# Swaps in a helical minibinder against an RTX toxin-activating acyltransferase

A tryptophan on a strand near the target's C-terminus marked this site, alongside aliphatic side chains and a glycine-containing loop. The target was an RTX toxin-activating lysine-acyltransferase from Comamonadaceae, possibly a single domain of it.

Target sequence: MAPEELAALAELAKKQAHKVLAKVPLLGPVAWLMMQQATSRHTLLSELEWRVMPALVLDQAKLYLKDEAPVAFVSWARLSDAVVQRYKTAPHQLTAADWVSGDQIWLIDVFTPFGGAQDVLKDLREKVFAGQVVHQLVPTAPALAKVLTWPAVFPTAST

Starting binder, 89 residues: DEEFLRAVREAKSNEEAHEVMRRYFYRAERYGGLEGQQRVLRLVARIARESDNPDKRSVAADFLFDNLALLPDAWDEMFGDDPEALFAQ

Predicted starting complex, target first:
């Protein structure tokens, strides 16, 4: 390998590391919210790698603050049909590449431990997902899940 | 059950109502596991549908949404395939 090619690979690796490190500070607020909610407080640390970090790195998440304190966190993936079929079966996991596999909007996490879920979902559907159908998987048992489908919301005059 | 419903009725704010639901939910989990949690969630679902107070209905809907995985039967009965019905208070 030529010295120039080795230097280019090292610089690329450095840029990738900086992207991840820039998002690491958001893990604190997210973990704080997960601790407050019964359905997430027993999450294994290892699950954060596939469940949270991709959303943060890809900017496919939104953290809500009130008086500088975290109050809600939502993340979403953009899935292909093939990935959706796999995701709907146990263990309901995504690889990092799956998060940008297609065009279907799927909510991955909704953490609203202090209430306000309907306001958060309204905000996202009107402002982030305008004109798009949104799906959400609700695992009900180890091998069973239900799918929620939120109809598209169209803004009246603007973005 | 009557103690929980009274505590929710007597809550003076949405934050207090949510905290009442949260406190009873964790207590029910500690002493009754999943069945205890589901019992509380069924009462919350009743509040979301039947309370005269729109603020209490709204808080109950939020609480139920956060815990949908734990009570799939009530989900089907309350809004079937239409999740907007949960929030259309």

That tryptophan, W150, met binder helices 4 and 6, while helix 2 lay against target Q36 and A38. All structures, and whether each change raised or lowered binding, were computed predictions that no measurement confirmed.

## Design 1: Y26R, D66Y, L68N

In the starting binder, Y26 hydrogen-bonded to the backbone of target Q36, D66 bonded to target T112, and L68 grazed target V138 and L148. The design ranked far lower than the start. It had no reliable pose, though tyrosine may have been too bulky beside T112.

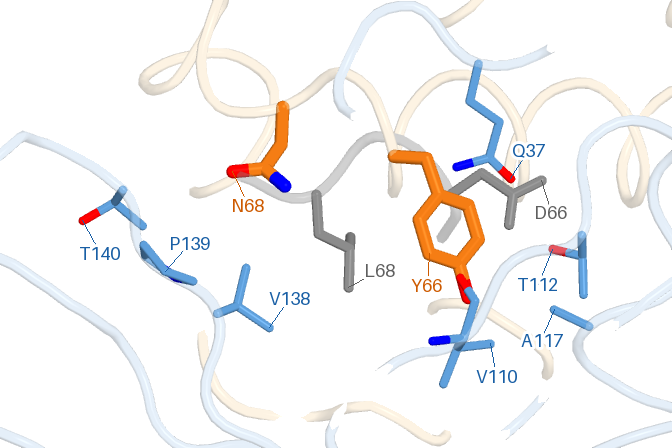
D66Y and L68N near target T112 and V138, with old side chains gray, new ones orange and target residues blue. Each close-up shows one of several predicted models, with close polar atoms joined by dashes; the text counts only contacts that most of the models share.

## Design 2: L70H, E84M, F87L

Binder L70 rested on target T39, E84 formed a salt bridge with target R125, and F87 lay against target Q118 and W150. This combination ranked lower. Its placement was uncertain, but losing a charge pair and an aromatic ring could have contributed.

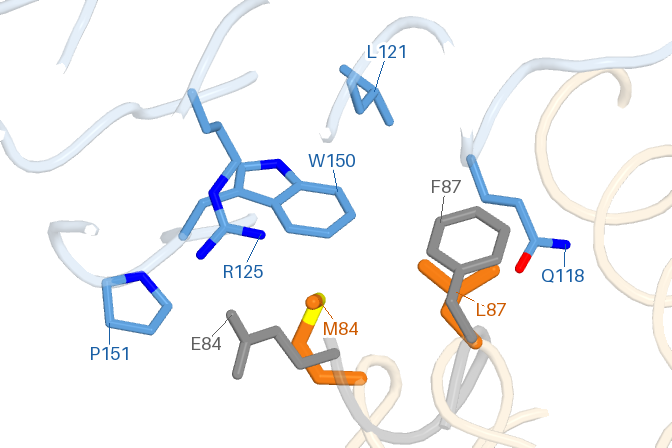
E84M and F87L, laid onto the earlier pose, near target Q118, R125 and W150.

## Design 3: R22K, F65Q, D66G

Binder R22 bonded to the target's Q36 backbone, F65 nestled among target V110, A117, L121 and W150, and D66 held target T112. The swaps ranked far lower, and no dependable complex emerged. Glutamine probably suited the hydrophobic patch poorly, and glycine may have destabilized helix 4.

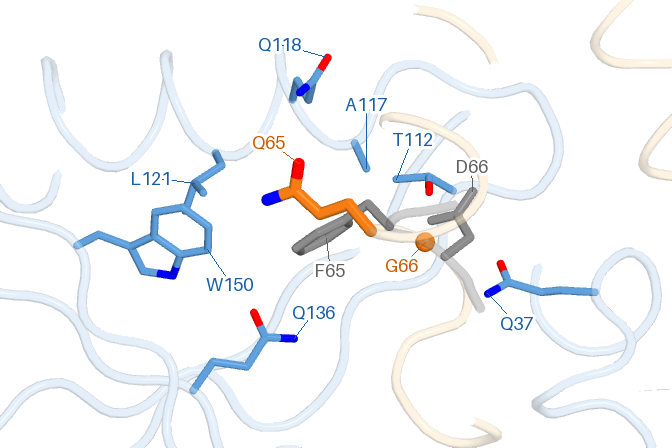
F65Q and D66G near target T112, A117, L121 and W150.

## Design 4: D1E, L68M, E84D

Binder D1 had no lasting contact, L68 skimmed target V138 and L148, and E84 touched target R125, W150 and P151. The ranking hardly moved, so the start remained the current lead. M68 pressed against V138 and L148, while D84 kept only the R125 salt bridge. Packing gained and lost may have balanced.

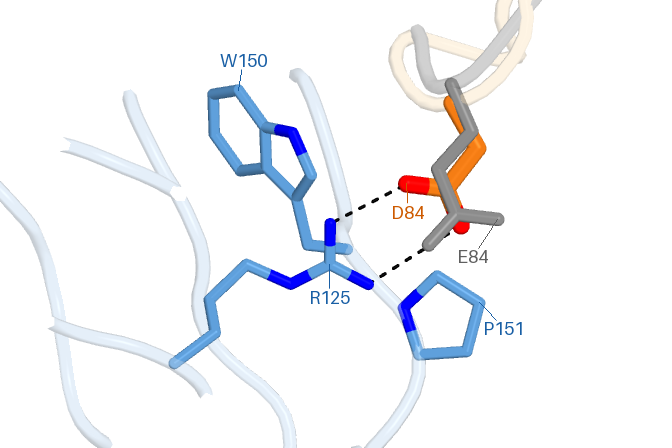
E84D beside target R125, W150 and P151.

## Design 5: D62L, F65V

Binder D62 hydrogen-bonded to the backbone of target G116, A117 and Q118, where a helix begins, and F65 covered the neighboring hydrophobic patch. The pair ranked far lower. No pose could be trusted, but leucine's side chain cannot accept hydrogen bonds, and valine was probably too short for the patch.

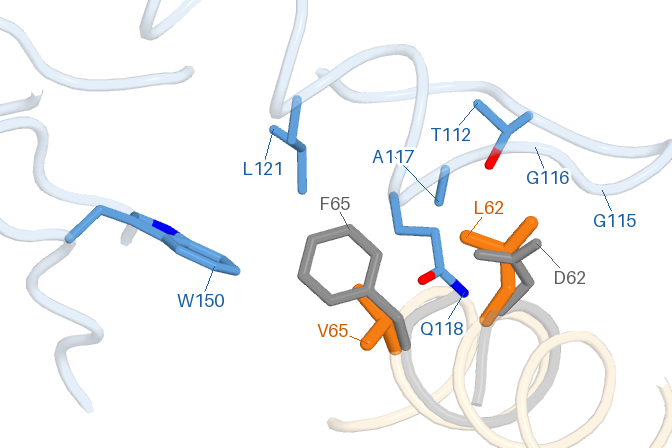
D62L and F65V, laid onto the earlier pose, near target G116, A117, Q118 and W150.

## Design 6: S58T, D76M, F87T

Binder S58 bonded to target Q118, D76 paired with target K146, and F87 touched target Q118 and W150. The result ranked lower. T58 only brushed Q118, M76 traded the salt bridge for packing, and T87 missed W150. Binder D62 also lost its bond to target G116, so several small losses may have added up.

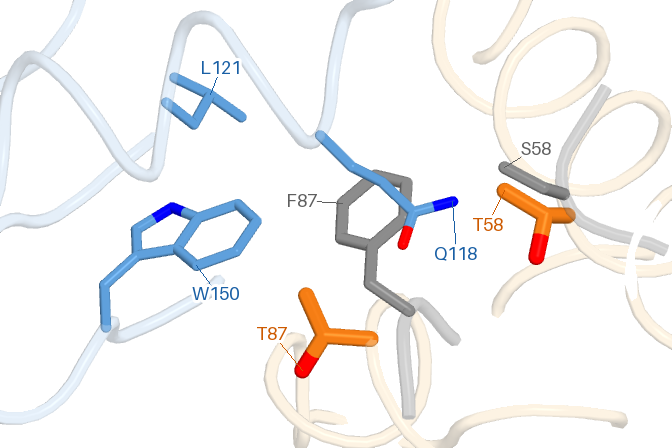
F87T and S58T near target Q118, L121 and W150.

## Design 7: F25I, L43A, D76E

Binder F25 leaned on target A38, L43 had no stable target contact, and D76 paired with target K146. This design ranked higher and became the current lead. I25 and E76 preserved those interactions, while binder E29 newly met target H42. Helix 2 may have settled differently, though the contacts did not single out a responsible swap.

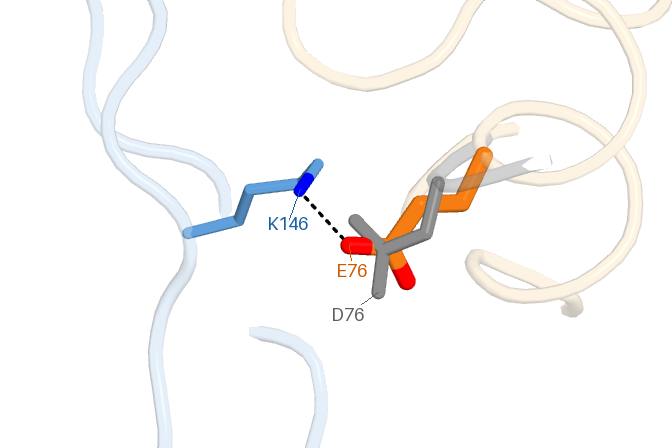
D76E beside target K146.

## Design 8: Y26F, A69S

In the current lead, Y26 bonded to the backbone of target Q36 and Q37 and lay against Q36, A38 and R41. Binder A69 grazed target V138, P139 and T140. The pair ranked far higher, and both swaps were carried forward.

F26 gave up the hydrogen bonds and packed against Q36, Q37, A38 and R41, while S69 made only glancing contacts. Without a hydroxyl to position and desolvate, the ring may have fitted better, but neither swap was tested alone.

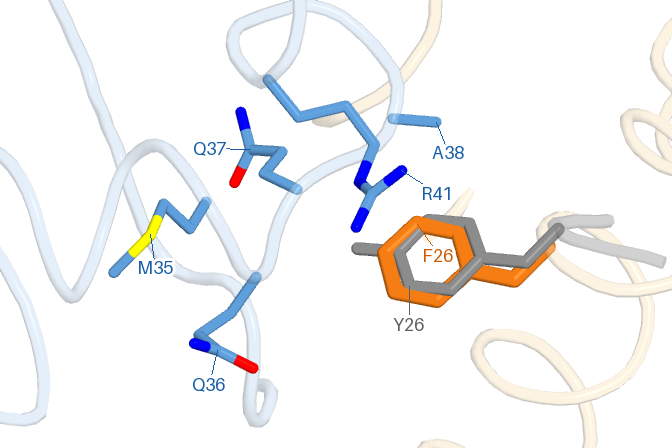
Y26F among target Q36, Q37, A38 and R41.

## Design 9: R22Q, S58D, F87K

Binder R22 bonded to target Q36, S58 bonded to target Q118, and F87 rested on target Q118 and L121. Against the current lead, the design ranked far lower. Q22 still reached the target backbone, but D58 lost contact and K87 scarcely met Q118. Lost hydrophobic packing and an acid near target D119 were plausible causes.

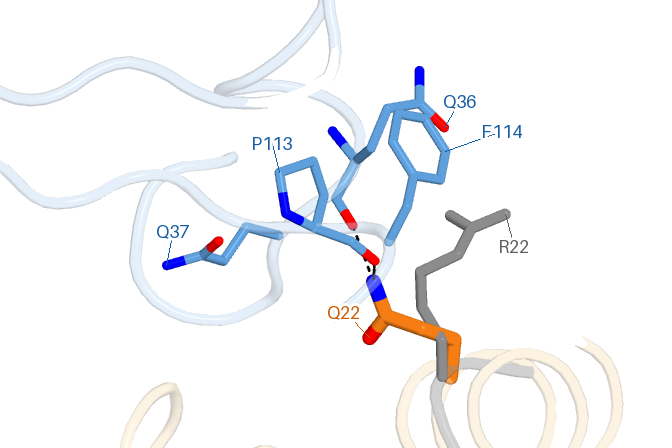
R22Q near target Q36 and P113.

## Design 10: H18N, D62N, Q89N

Binder H18 bonded to the backbone of target P113 and G115 and touched F114. Binder D62 engaged target A117 and Q118, while Q89 had no regular partner. The design ranked higher and took over as the current lead.

N18 kept P113 and F114, N62 bonded to the A117 and Q118 backbone, and binder S58 lost its Q118 bond. A neutral amide at 62 may have been cheaper to bury than a charge, although the contacts showed no clear gain.

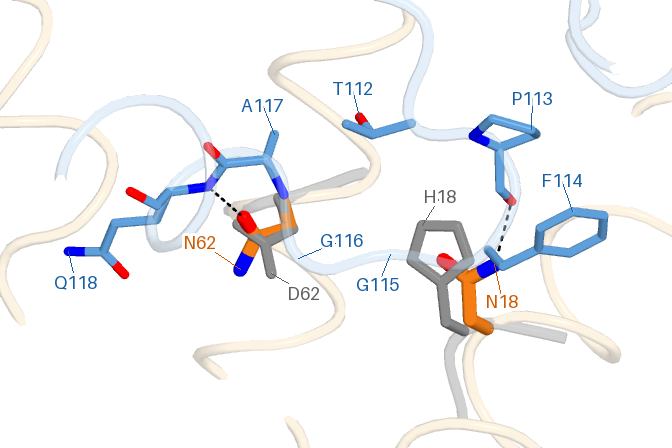
H18N and D62N along target P113, F114, A117 and Q118.

## Design 11: D66A, P72I

Binder D66 lay against target Q37 and T112 and hydrogen-bonded to the latter, while P72 sat on target T140. These swaps ranked lower. A66 bonded through its backbone to target Q37 and T39 but lost T112, a likely cost. I72 kept T140, though binder W75 no longer touched it.

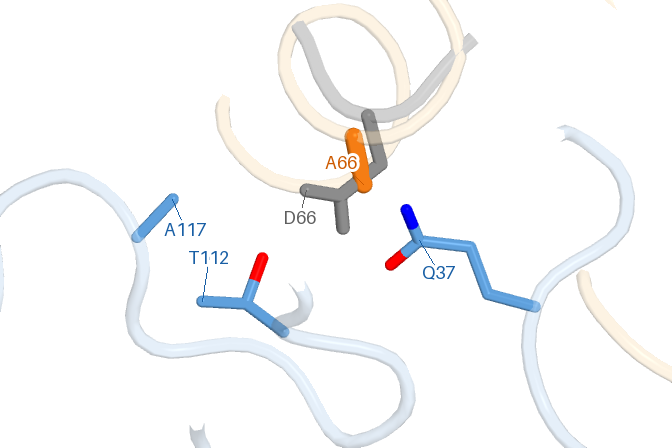
D66A near target Q37 and T112.

## Design 12: Y31E, S58K

Neither Y31 nor S58 consistently touched the target in the current lead. The design ranked about level and was not carried forward. K58 formed a salt bridge with target D119, perhaps worth little once the cost of shedding water was paid.

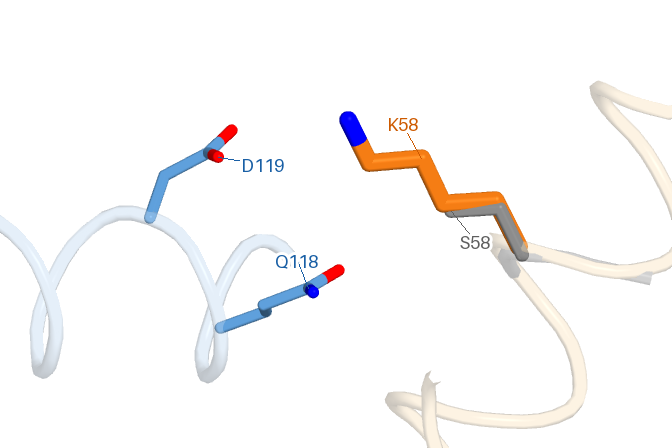
S58K near target Q118 and D119.

## Design 13: N18R, S69A, F87L

Binder N18 engaged target P113 and F114, S69 brushed target T39, V138 and P139, and F87 leaned on target Q118. Together the swaps ranked far lower. R18 reached more of the loop, but binder N62 lost its backbone bonds and L87 only grazed Q118. Arginine may have displaced N62, or the smaller residue at 87 may have loosened the fit.

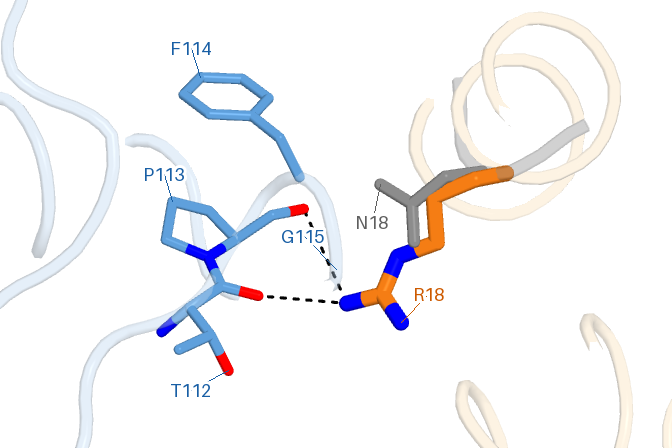
N18R against target T112, P113, F114 and G115.

## Design 14: D66A, P72I, W75F

Binder D66 held target T112, P72 touched target T140, and W75 spanned target V138, T140, K146 and L148. The design ranked far lower, with no convincing pose. The first two swaps had cost less in design 11, suggesting that, at least alongside them, phenylalanine could not replace the larger indole.

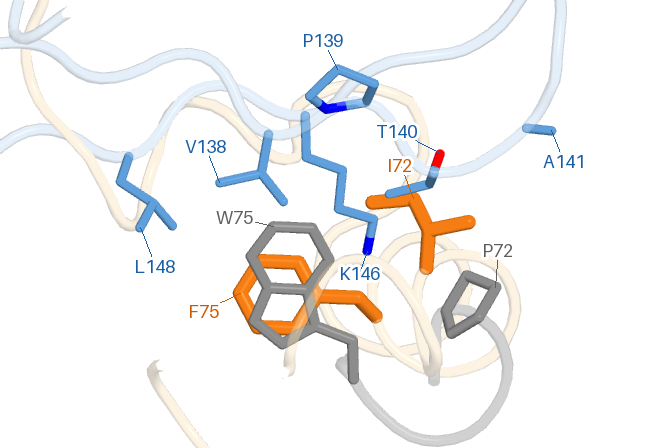
W75F and P72I, laid onto the earlier pose, near target V138, T140, K146 and L148.

## Design 15: R22A, F65W, D66E

Binder R22 bonded to target Q36, F65 covered target A117, L121 and W150, and D66 met target Q37, T39 and T112. This set ranked far lower. W65 added target V110 and a bond to Q136, and E66 kept the T112 bond, but A22 lost Q36. Binder W75 and P83 also lost contacts, so the larger side chains may have shifted the binder.

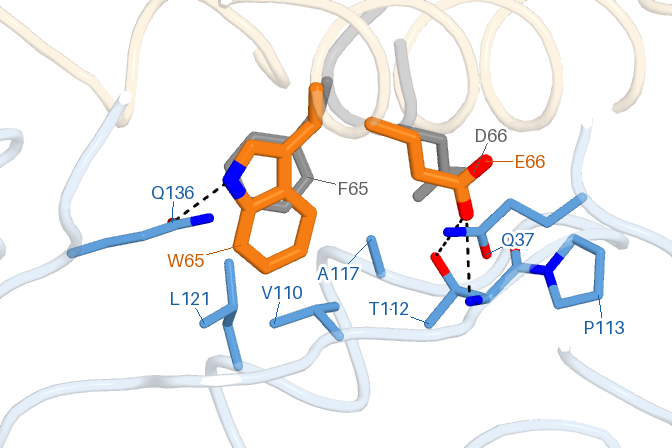
F65W and D66E near target V110, T112, L121 and Q136.

## Design 16: F26N, W75I, P83M

Binder F26 lay on target Q36, Q37, A38 and R41, W75 covered the surface around target L148, and P83 touched target L148, T149 and W150. The resulting design ranked far lower. N26 only bonded to R41, I75 lost steady contact, and M83 kept L148 and W150. Removing aromatic packing from two regions was the likely cause.

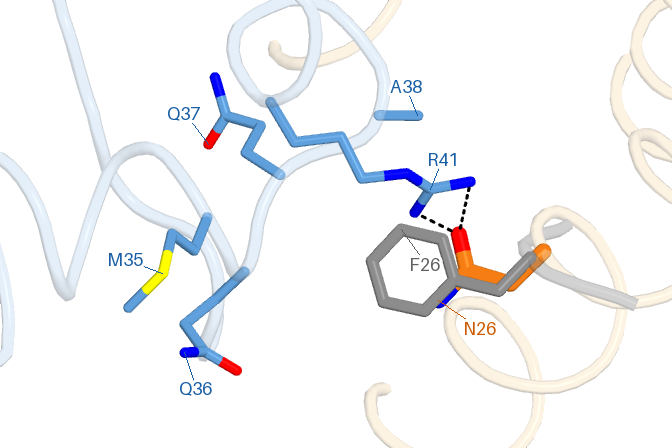
F26N near target Q36, A38 and R41.

## The final design

Design 10 was the best overall and ranked far higher than the start, with a confidently predicted interface. It carried H18N, F25I, Y26F, L43A, D62N, A69S, D76E and Q89N.

Final sequence: DEEFLRAVREAKSNEEANEVMRRYIFRAERYGGLEGQQRVLRAVARIARESDNPDKRSVAANFLFDNLSLLPDAWEEMFGDDPEALFAN

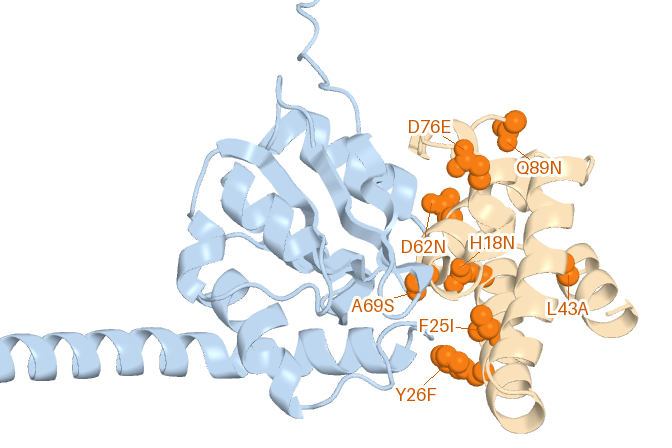
The final complex, with the target pale blue, the binder pale orange and side chains that differ from the start as orange spheres.

## What this target wants from a binder

The predictions favored aromatic anchors on the binder: F26 against target Q36 to A38 and R41, F65 on target A117, L121 and W150, and W75 across target V138, T140, K146 and L148. Every design replacing F87, beside target Q118, also ranked lower.

Around the target's glycine-containing loop, they favored compact polar side chains: N18 at the P113 backbone, N62 at the A117 and Q118 backbone, and D66 at T112. The best design also kept R22 bonded to target Q36 and an acid at 84 facing target R125.

The predictions disfavored designs with small or polar replacements for the anchors, leucine at 62, arginine at 18, or any tested swap at 22 or 66. Extra contacts, as from K58 or W65, did not ensure stronger predicted binding. Because swaps came in groups, these preferences for individual positions remained inferences.